Biochemist: The target is a PqqD family protein from Polyangiaceae: MTEPRLPRPNPQVLFTELDDGTGVLLHLDTKFYFTLNAAAVIVWKSLAEPIAEPGVIAERITSLFRVDRETAARDVDSVLREMLEDGLVLPA

The starting minibinder is: MSEEEIQREFDRAFQEFERAREEARRTGDREAYQRARNRLARLLAQFAPALRRLLGRPLSSFQR

Predicted structure:
């Protein structure tokens, strides 16, 4: 069985994390800035790791925030789709 | 620095980056491109709270 591959961070996107665990992305080609809440920062940082599937990211979200596993999985999928749509991440 | 000064400094650095990117594409001079990119990264990290407040757009799945 071939699992869906996770997208990878676009190298043309700069990231910085603030002290409160939120973050900012800057897309160097579009000039758009994006703000990330703490959960989205976990998603972004996880994409730079050798993670095989989105379920690993969802499990991290449930371990760090007050959210059940199914909600975390749906939110991870939704964030990744938005990141793809805005060119913040690249298809595998 | 005031938020206005931060915005102007970032705008100038971005213009420098755009020029360096175009030069690198035309001539292959990657050194100037890397310096300008690194400067933007440093400014982003240094001034993220002000830049987020002024220009940021939230990703909707985890924010309201």

Structural biologist: All structures and outcomes here are predictions, with no measurements behind them.

Biochemist: Does the first trial help or harm binding: F to L at position 10, R to K at 37, P to R at 49 and F to L at 62?

Structural biologist: It greatly harms predicted binding. Binder position 10 loses target L26 and Y33, position 37 loses its hydrogen bond to the target's P11 backbone, and position 62 leaves the patch around target A39 and V79 for F34. The lost aromatic rings may matter, but no substitution is isolated.

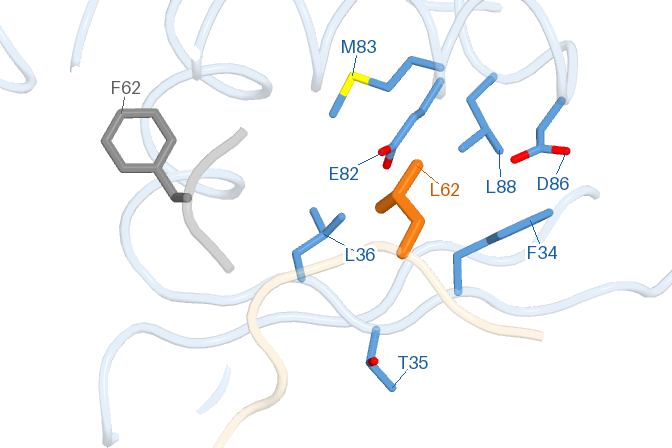
F to L at position 62, old binder overlaid on the new pose, with the old side chain gray, the new orange, and target residues including F34 and M83 blue. The close-ups each come from a single predicted structure, whose polar contacts are dashed; the text goes by what most predictions agree on, which may be fewer bonds.

Biochemist: Does E to D at position 18 gain or lose affinity?

Structural biologist: It gains a great deal of predicted affinity and becomes the best design so far. Either acid forms a salt bridge with target K31. The shorter one may seat the helices better, since binder L44 gains target F15 and V24, though some other contacts disappear.

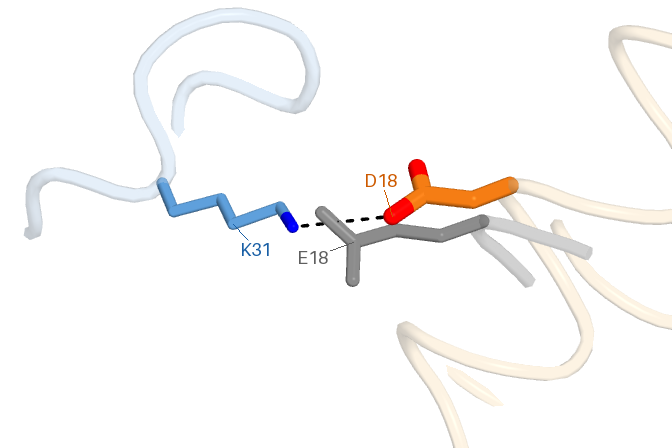
E to D at position 18, beside target K31.

Biochemist: Would the binder hold more firmly with F to M at position 10, A to Q at 41, P to E at 49 and L to P at 59?

Structural biologist: Yes, more firmly in the prediction, so all four join D18 in the best design so far. Binder Q41 hydrogen-bonds to the target's F15 backbone, which alanine's side chain cannot do, while M10 and E49 keep contact with target Y33 and L18, respectively. Binder P59 gives up leucine's packing and its backbone bond to target T35, a loss the combination evidently tolerates.

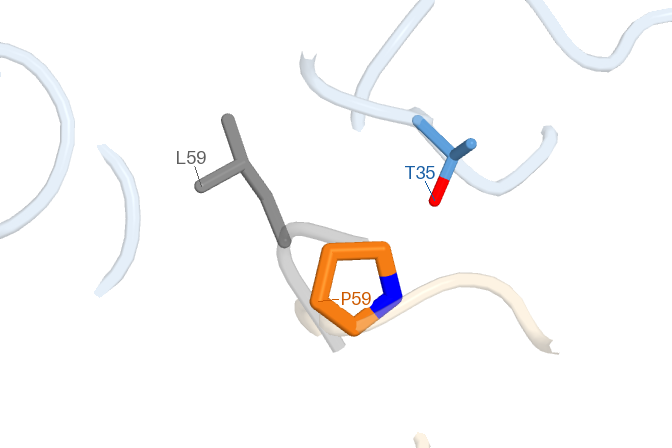
L to P at position 59 near target T35, old binder overlaid on the new pose.

Biochemist: How does the favourability of binding respond to R to Y at position 52, L to N at 55, S to R at 60 and Q to L at 63?

Structural biologist: Computed favourability drops sharply, and the binder shifts. Tyrosine rests against target D20 but loses arginine's salt bridge to it and hydrogen bond to T22. Polar binder N55 abandons target Y33 and T35. Either loss could contribute.

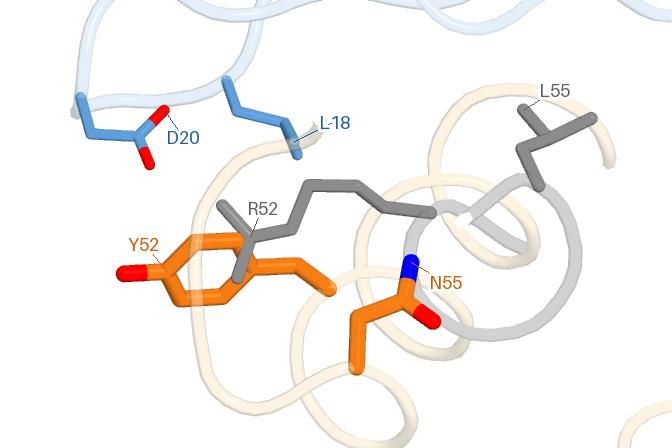
R to Y at position 52 and L to N at 55, overlaid near target L18 and D20.

Biochemist: What happens to complex formation with F to M at position 17, R to L at 37, Q to R at 41 and A to K at 48?

Structural biologist: It is predicted to be strongly disfavoured. The binder moves, and its hydrogen bonds to the target backbone at P11 and F15 vanish. All four new side chains still touch the target, suggesting that contact alone cannot replace those bonds.

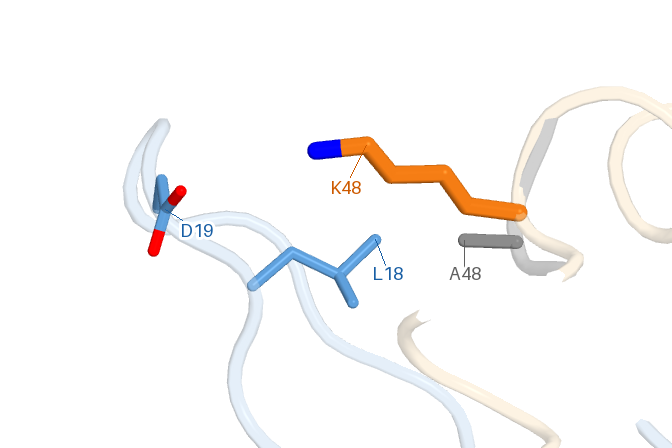
A to K at position 48, overlaid near target L18 and D19.

Biochemist: E to S at position 23: keep or toss?

Structural biologist: Either, as predicted binding is about the same. Neither side chain makes lasting contact with the target, and E23 stays.

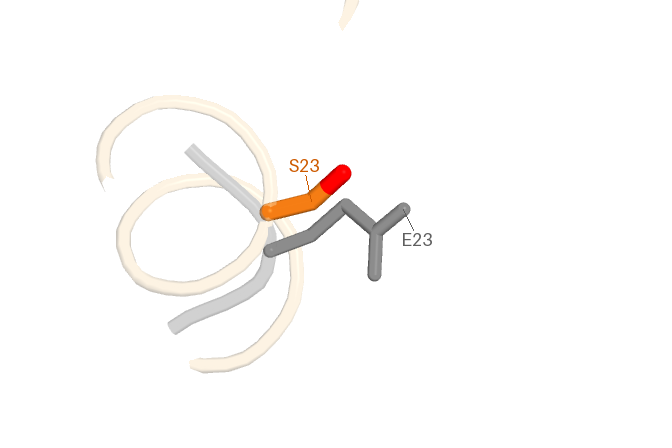
E to S at position 23, with no target residue close enough to draw.

Biochemist: Does P to L at position 58 help or harm?

Structural biologist: Neither, really, by prediction. Proline only grazes target T35, and leucine finds no stable partner. Binder F62 loses some packing without evident cost, and P58 stays.

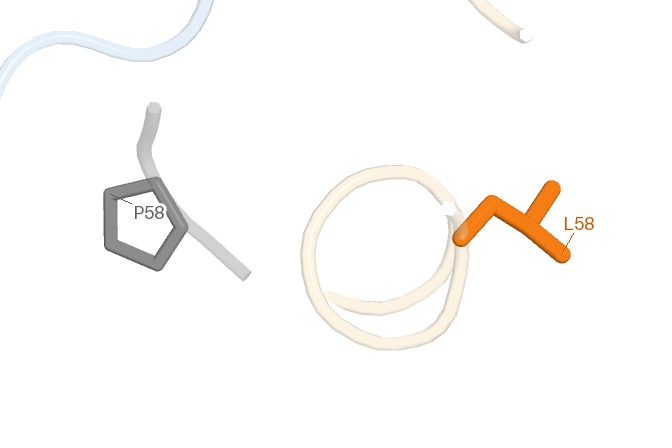
P to L at position 58, overlaid with no target residue nearby.

Biochemist: Is affinity gained or lost with F to P at position 14, F to M at 17, Y to K at 33 and A to L at 48?

Structural biologist: Predicted affinity falls steeply, and no reliable binding arrangement emerges. Binder F14 normally covers target L26, L28 and K31, F17 meets target L28, and the binder's Y33 hydrogen-bonds to target Q12. Proline could also disrupt the first helix, but its share is unknown.

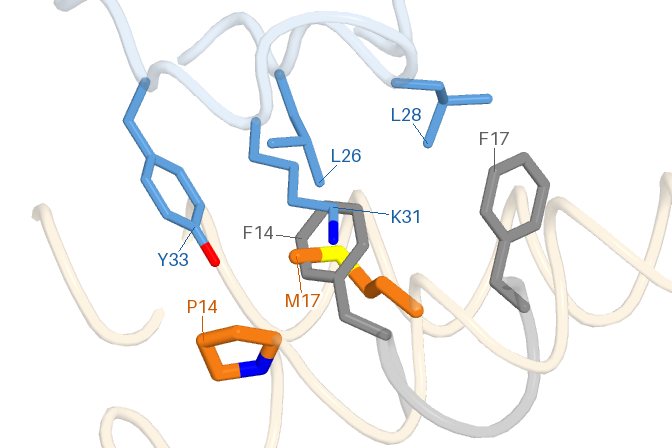
F to P at position 14 and F to M at 17, placed on the earlier pose near target L26, L28 and K31.

Biochemist: Would the grip be firmer with D to Q at position 18, L to Y at 40, S to V at 61 and R to H at 64?

Structural biologist: No, it is expected to be far weaker, and the binder cannot be placed with confidence. Glutamine lacks the charge that pairs with target K31, and tyrosine may crowd target L14 and L28. Both explanations are inferences from the old contacts.

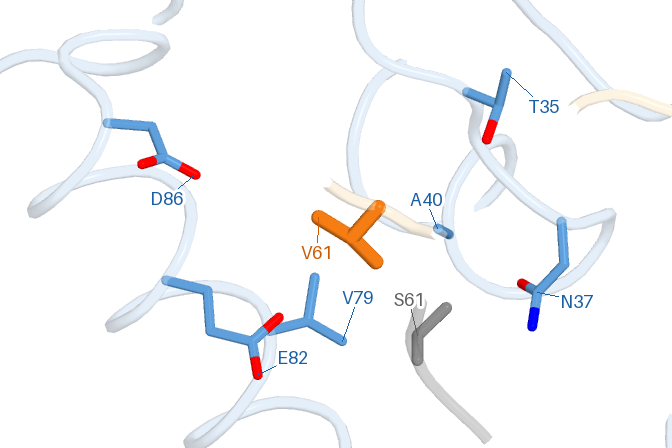
S to V at position 61, placed on the earlier pose near target N37, V79 and E82.

Biochemist: How does L to M at position 51 affect the favourability of binding?

Structural biologist: It goes down in the model. Both residues lie against target Y33, but the binder shifts, its M10 and L44 lose that ring, and its R52 loses the bond to target T22. Branched leucine may support this cluster better than flexible methionine.

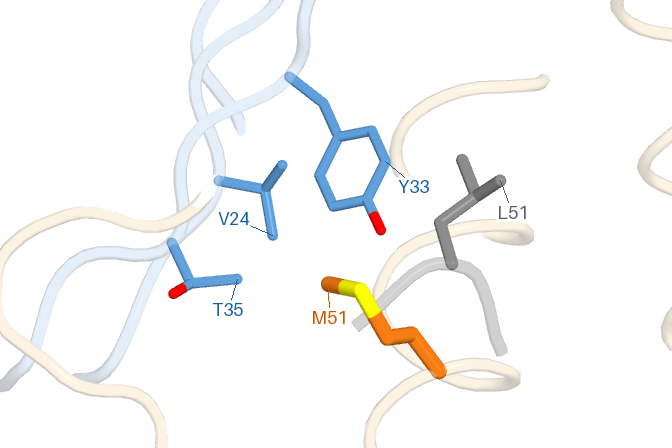
L to M at position 51, beside target V24, Y33 and T35.

Biochemist: What do you expect for complex formation with M to F at position 10, D to E at 18, Q to A at 41 and P to L at 59?

Structural biologist: It is predicted to be much less favourable. This restores the starting sequence apart from E49. Binder L59 regains extensive packing and its backbone bond to target T35, while position 41 loses its bond to target F15. A more engaged tail evidently need not make a better design.

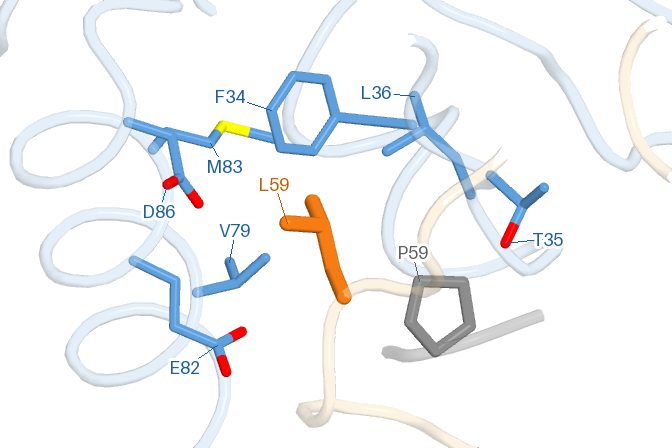
P to L at position 59, beside target F34, T35, L36 and M83.

Biochemist: Keep or toss L to F at position 40?

Structural biologist: Toss, since modelled binding is far worse. Leucine only brushes target L14 and L28, whereas phenylalanine presses against both and L26. The extra bulk seems to displace the binder, whose L44 loses target F15 and whose L51 loses target Y33.

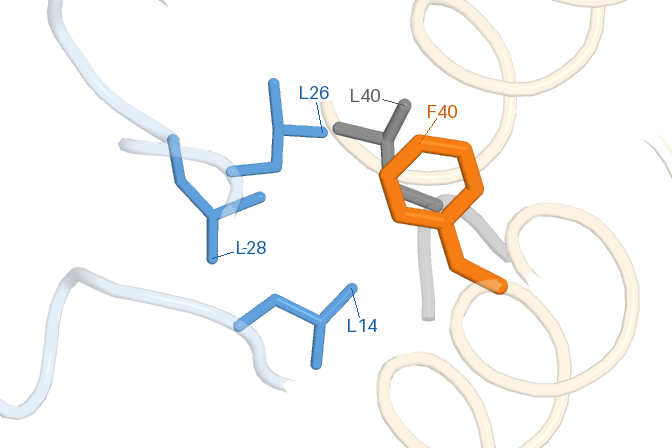
L to F at position 40, beside target L14, L26 and L28.

Biochemist: Tell me plainly whether F to N at position 62 helps or harms.

Structural biologist: It harms predicted binding severely. Phenylalanine nestles among target A39, I61, D75, V76 and V79, a largely nonpolar patch. Small, polar asparagine presumably cannot fill it, and ends up at target Y33 as the binder repositions.

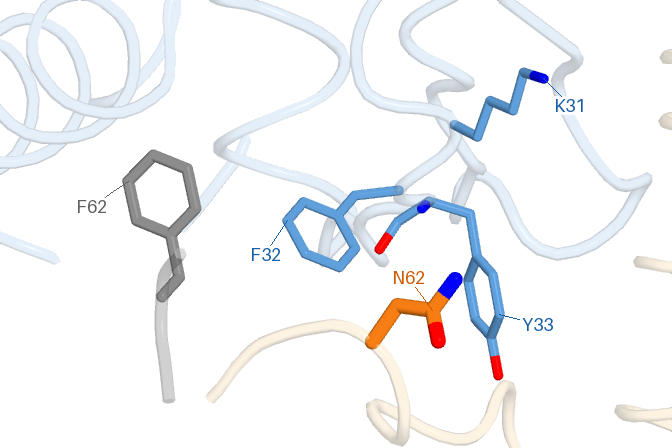
F to N at position 62, overlaid near target K31, F32 and Y33.

Biochemist: Does L to W at position 55 lose or gain affinity?

Structural biologist: It loses predicted affinity. Tryptophan keeps contact with target Y33 but trades T35 for F34. The large ring may fit less well, though the contacts alone do not explain the decline.

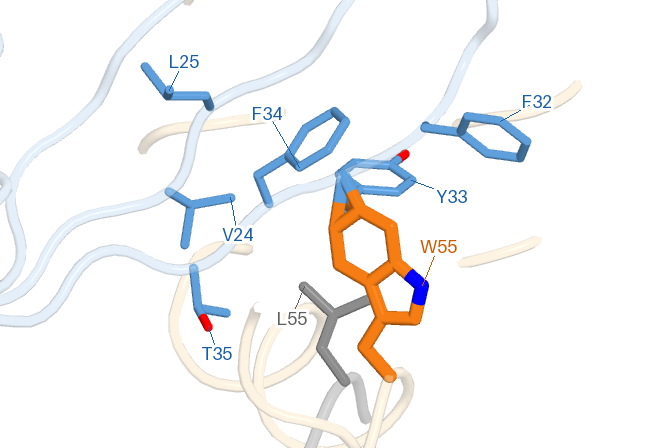
L to W at position 55, beside target Y33, F34 and T35.

Biochemist: Would the binder hold tighter with F to R at position 14, Y to E at 33, L to V at 51 and L to F at 55?

Structural biologist: No, far less tightly in the prediction, and it sits differently. Arginine bonds to the target's K31 backbone but gives up L26 and L28. The other three positions lose their hold on the target. Reduced hydrophobic packing is a plausible cause.

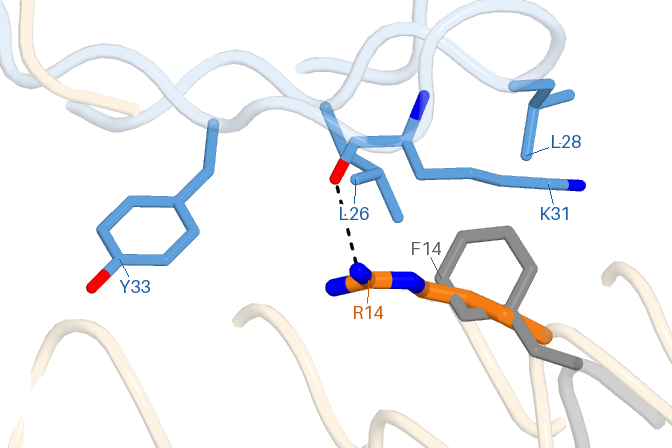
F to R at position 14, beside target L26, L28 and K31.

Biochemist: How favourable is binding with R to E at position 21, L to V at 40, Q to E at 41 and L to A at 44?

Structural biologist: Much less favourable, as computed. Binder E21 puts a negative charge beside target D29, where arginine makes a salt bridge, and E41 loses the bond to target F15. Alanine retains only target L26 from leucine's broad footprint. Repulsion and lost packing probably both contribute.

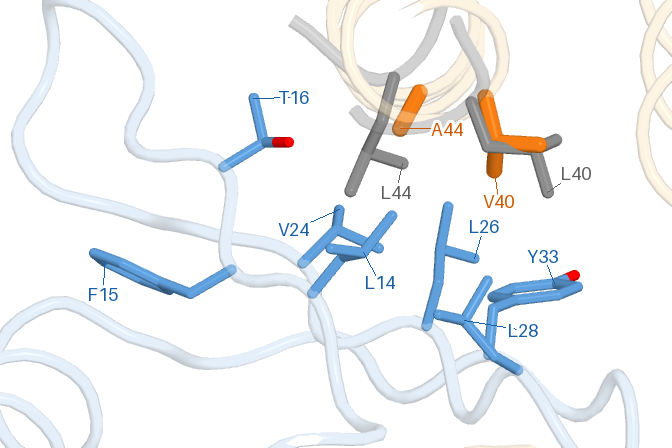
L to A at position 44 and L to V at 40, near target L14, V24, L26 and L28.

Biochemist: Predict complex formation with M to F at position 10, Q to I at 41, E to P at 49 and P to L at 59.

Structural biologist: It is strongly disfavoured in the model. Isoleucine touches target L14 but cannot supply glutamine's hydrogen bond. Binder F10 and L59 make only glancing contacts, and L44 loses target Y33. Blame cannot be assigned to one substitution.

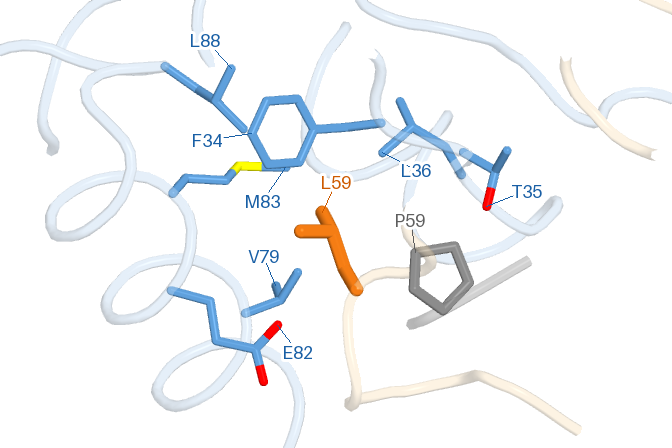
P to L at position 59, near target F34, T35 and L36.

Biochemist: Q to I at position 41, A to L at 45, A to F at 48 and R to Q at 57: keep or toss?

Structural biologist: Toss, because predicted binding is far worse, with no dependable pose. Isoleucine again removes the group that bonds to target F15. The alanines lie against target T16 and L18, where larger side chains may not fit.

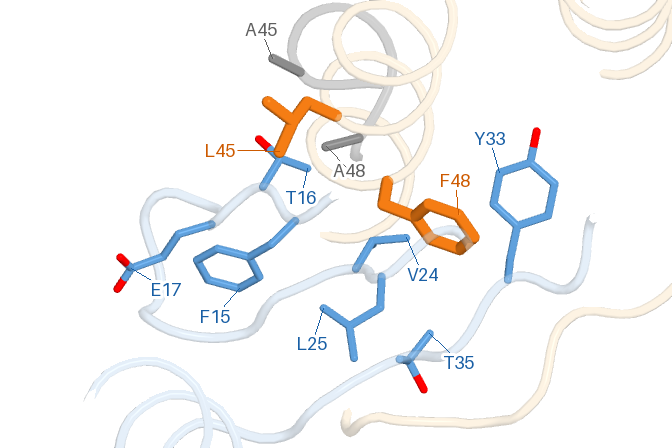
A to F at position 48 and A to L at 45, placed on the earlier pose near target T16, V24 and Y33.

Biochemist: Does E to D at position 49 help or harm?

Structural biologist: Neither, as modelled binding hardly changes. Both acids rest against target L18, so their difference in length seems unimportant. E49 stays.

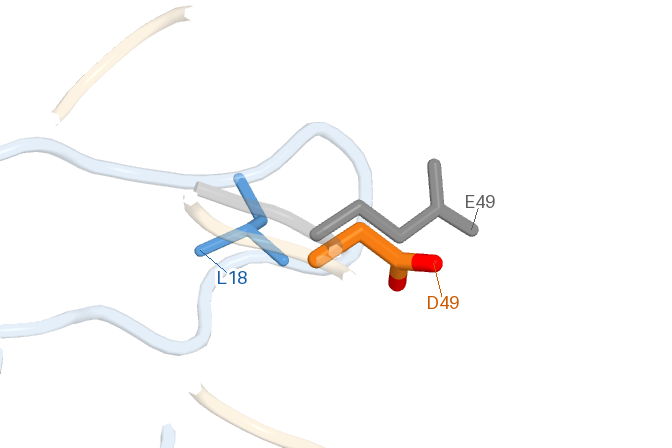
E to D at position 49, beside target L18.

Biochemist: Which design is best overall?

Structural biologist: The one from the third trial, carrying M10, D18, Q41, E49 and P59, is predicted to bind far better than the start, with a confidently modelled interface: MSEEEIQREMDRAFQEFDRAREEARRTGDREAYQRARNRLQRLLAQFAEALRRLLGRPPSSFQR

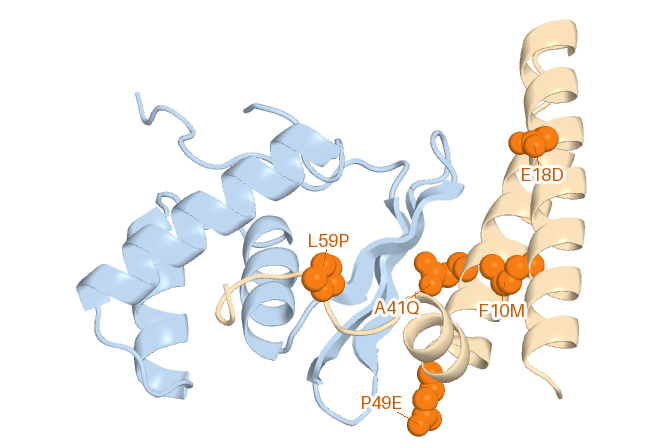
The final complex, with the target pale blue, the binder pale orange and side chains that differ from the start as orange spheres.

Biochemist: What does this target want from a binder?

Structural biologist: The predictions favour well-fitted hydrophobic side chains on the target's strands: binder F14 and F17 around target L28, L44 spanning target L14, V24 and L26, and M10, L51 and L55 around target Y33. In the tail, they favour aromatic F62 against the target's helices. Single substitutions argue against more bulk at binder positions 40 and 55, methionine at 51 and a small polar residue at 62.

Around that core, they favour the short acid D18 opposite target K31, the only gain traced to one substitution. Grouped changes suggest keeping binder R21 and R52 opposite target D29 and D20, and R37 and Q41 as hydrogen-bond partners for the target backbone. With the same caution, they suggest avoiding proline at binder position 14, an acid at 21 and large side chains at 45 and 48.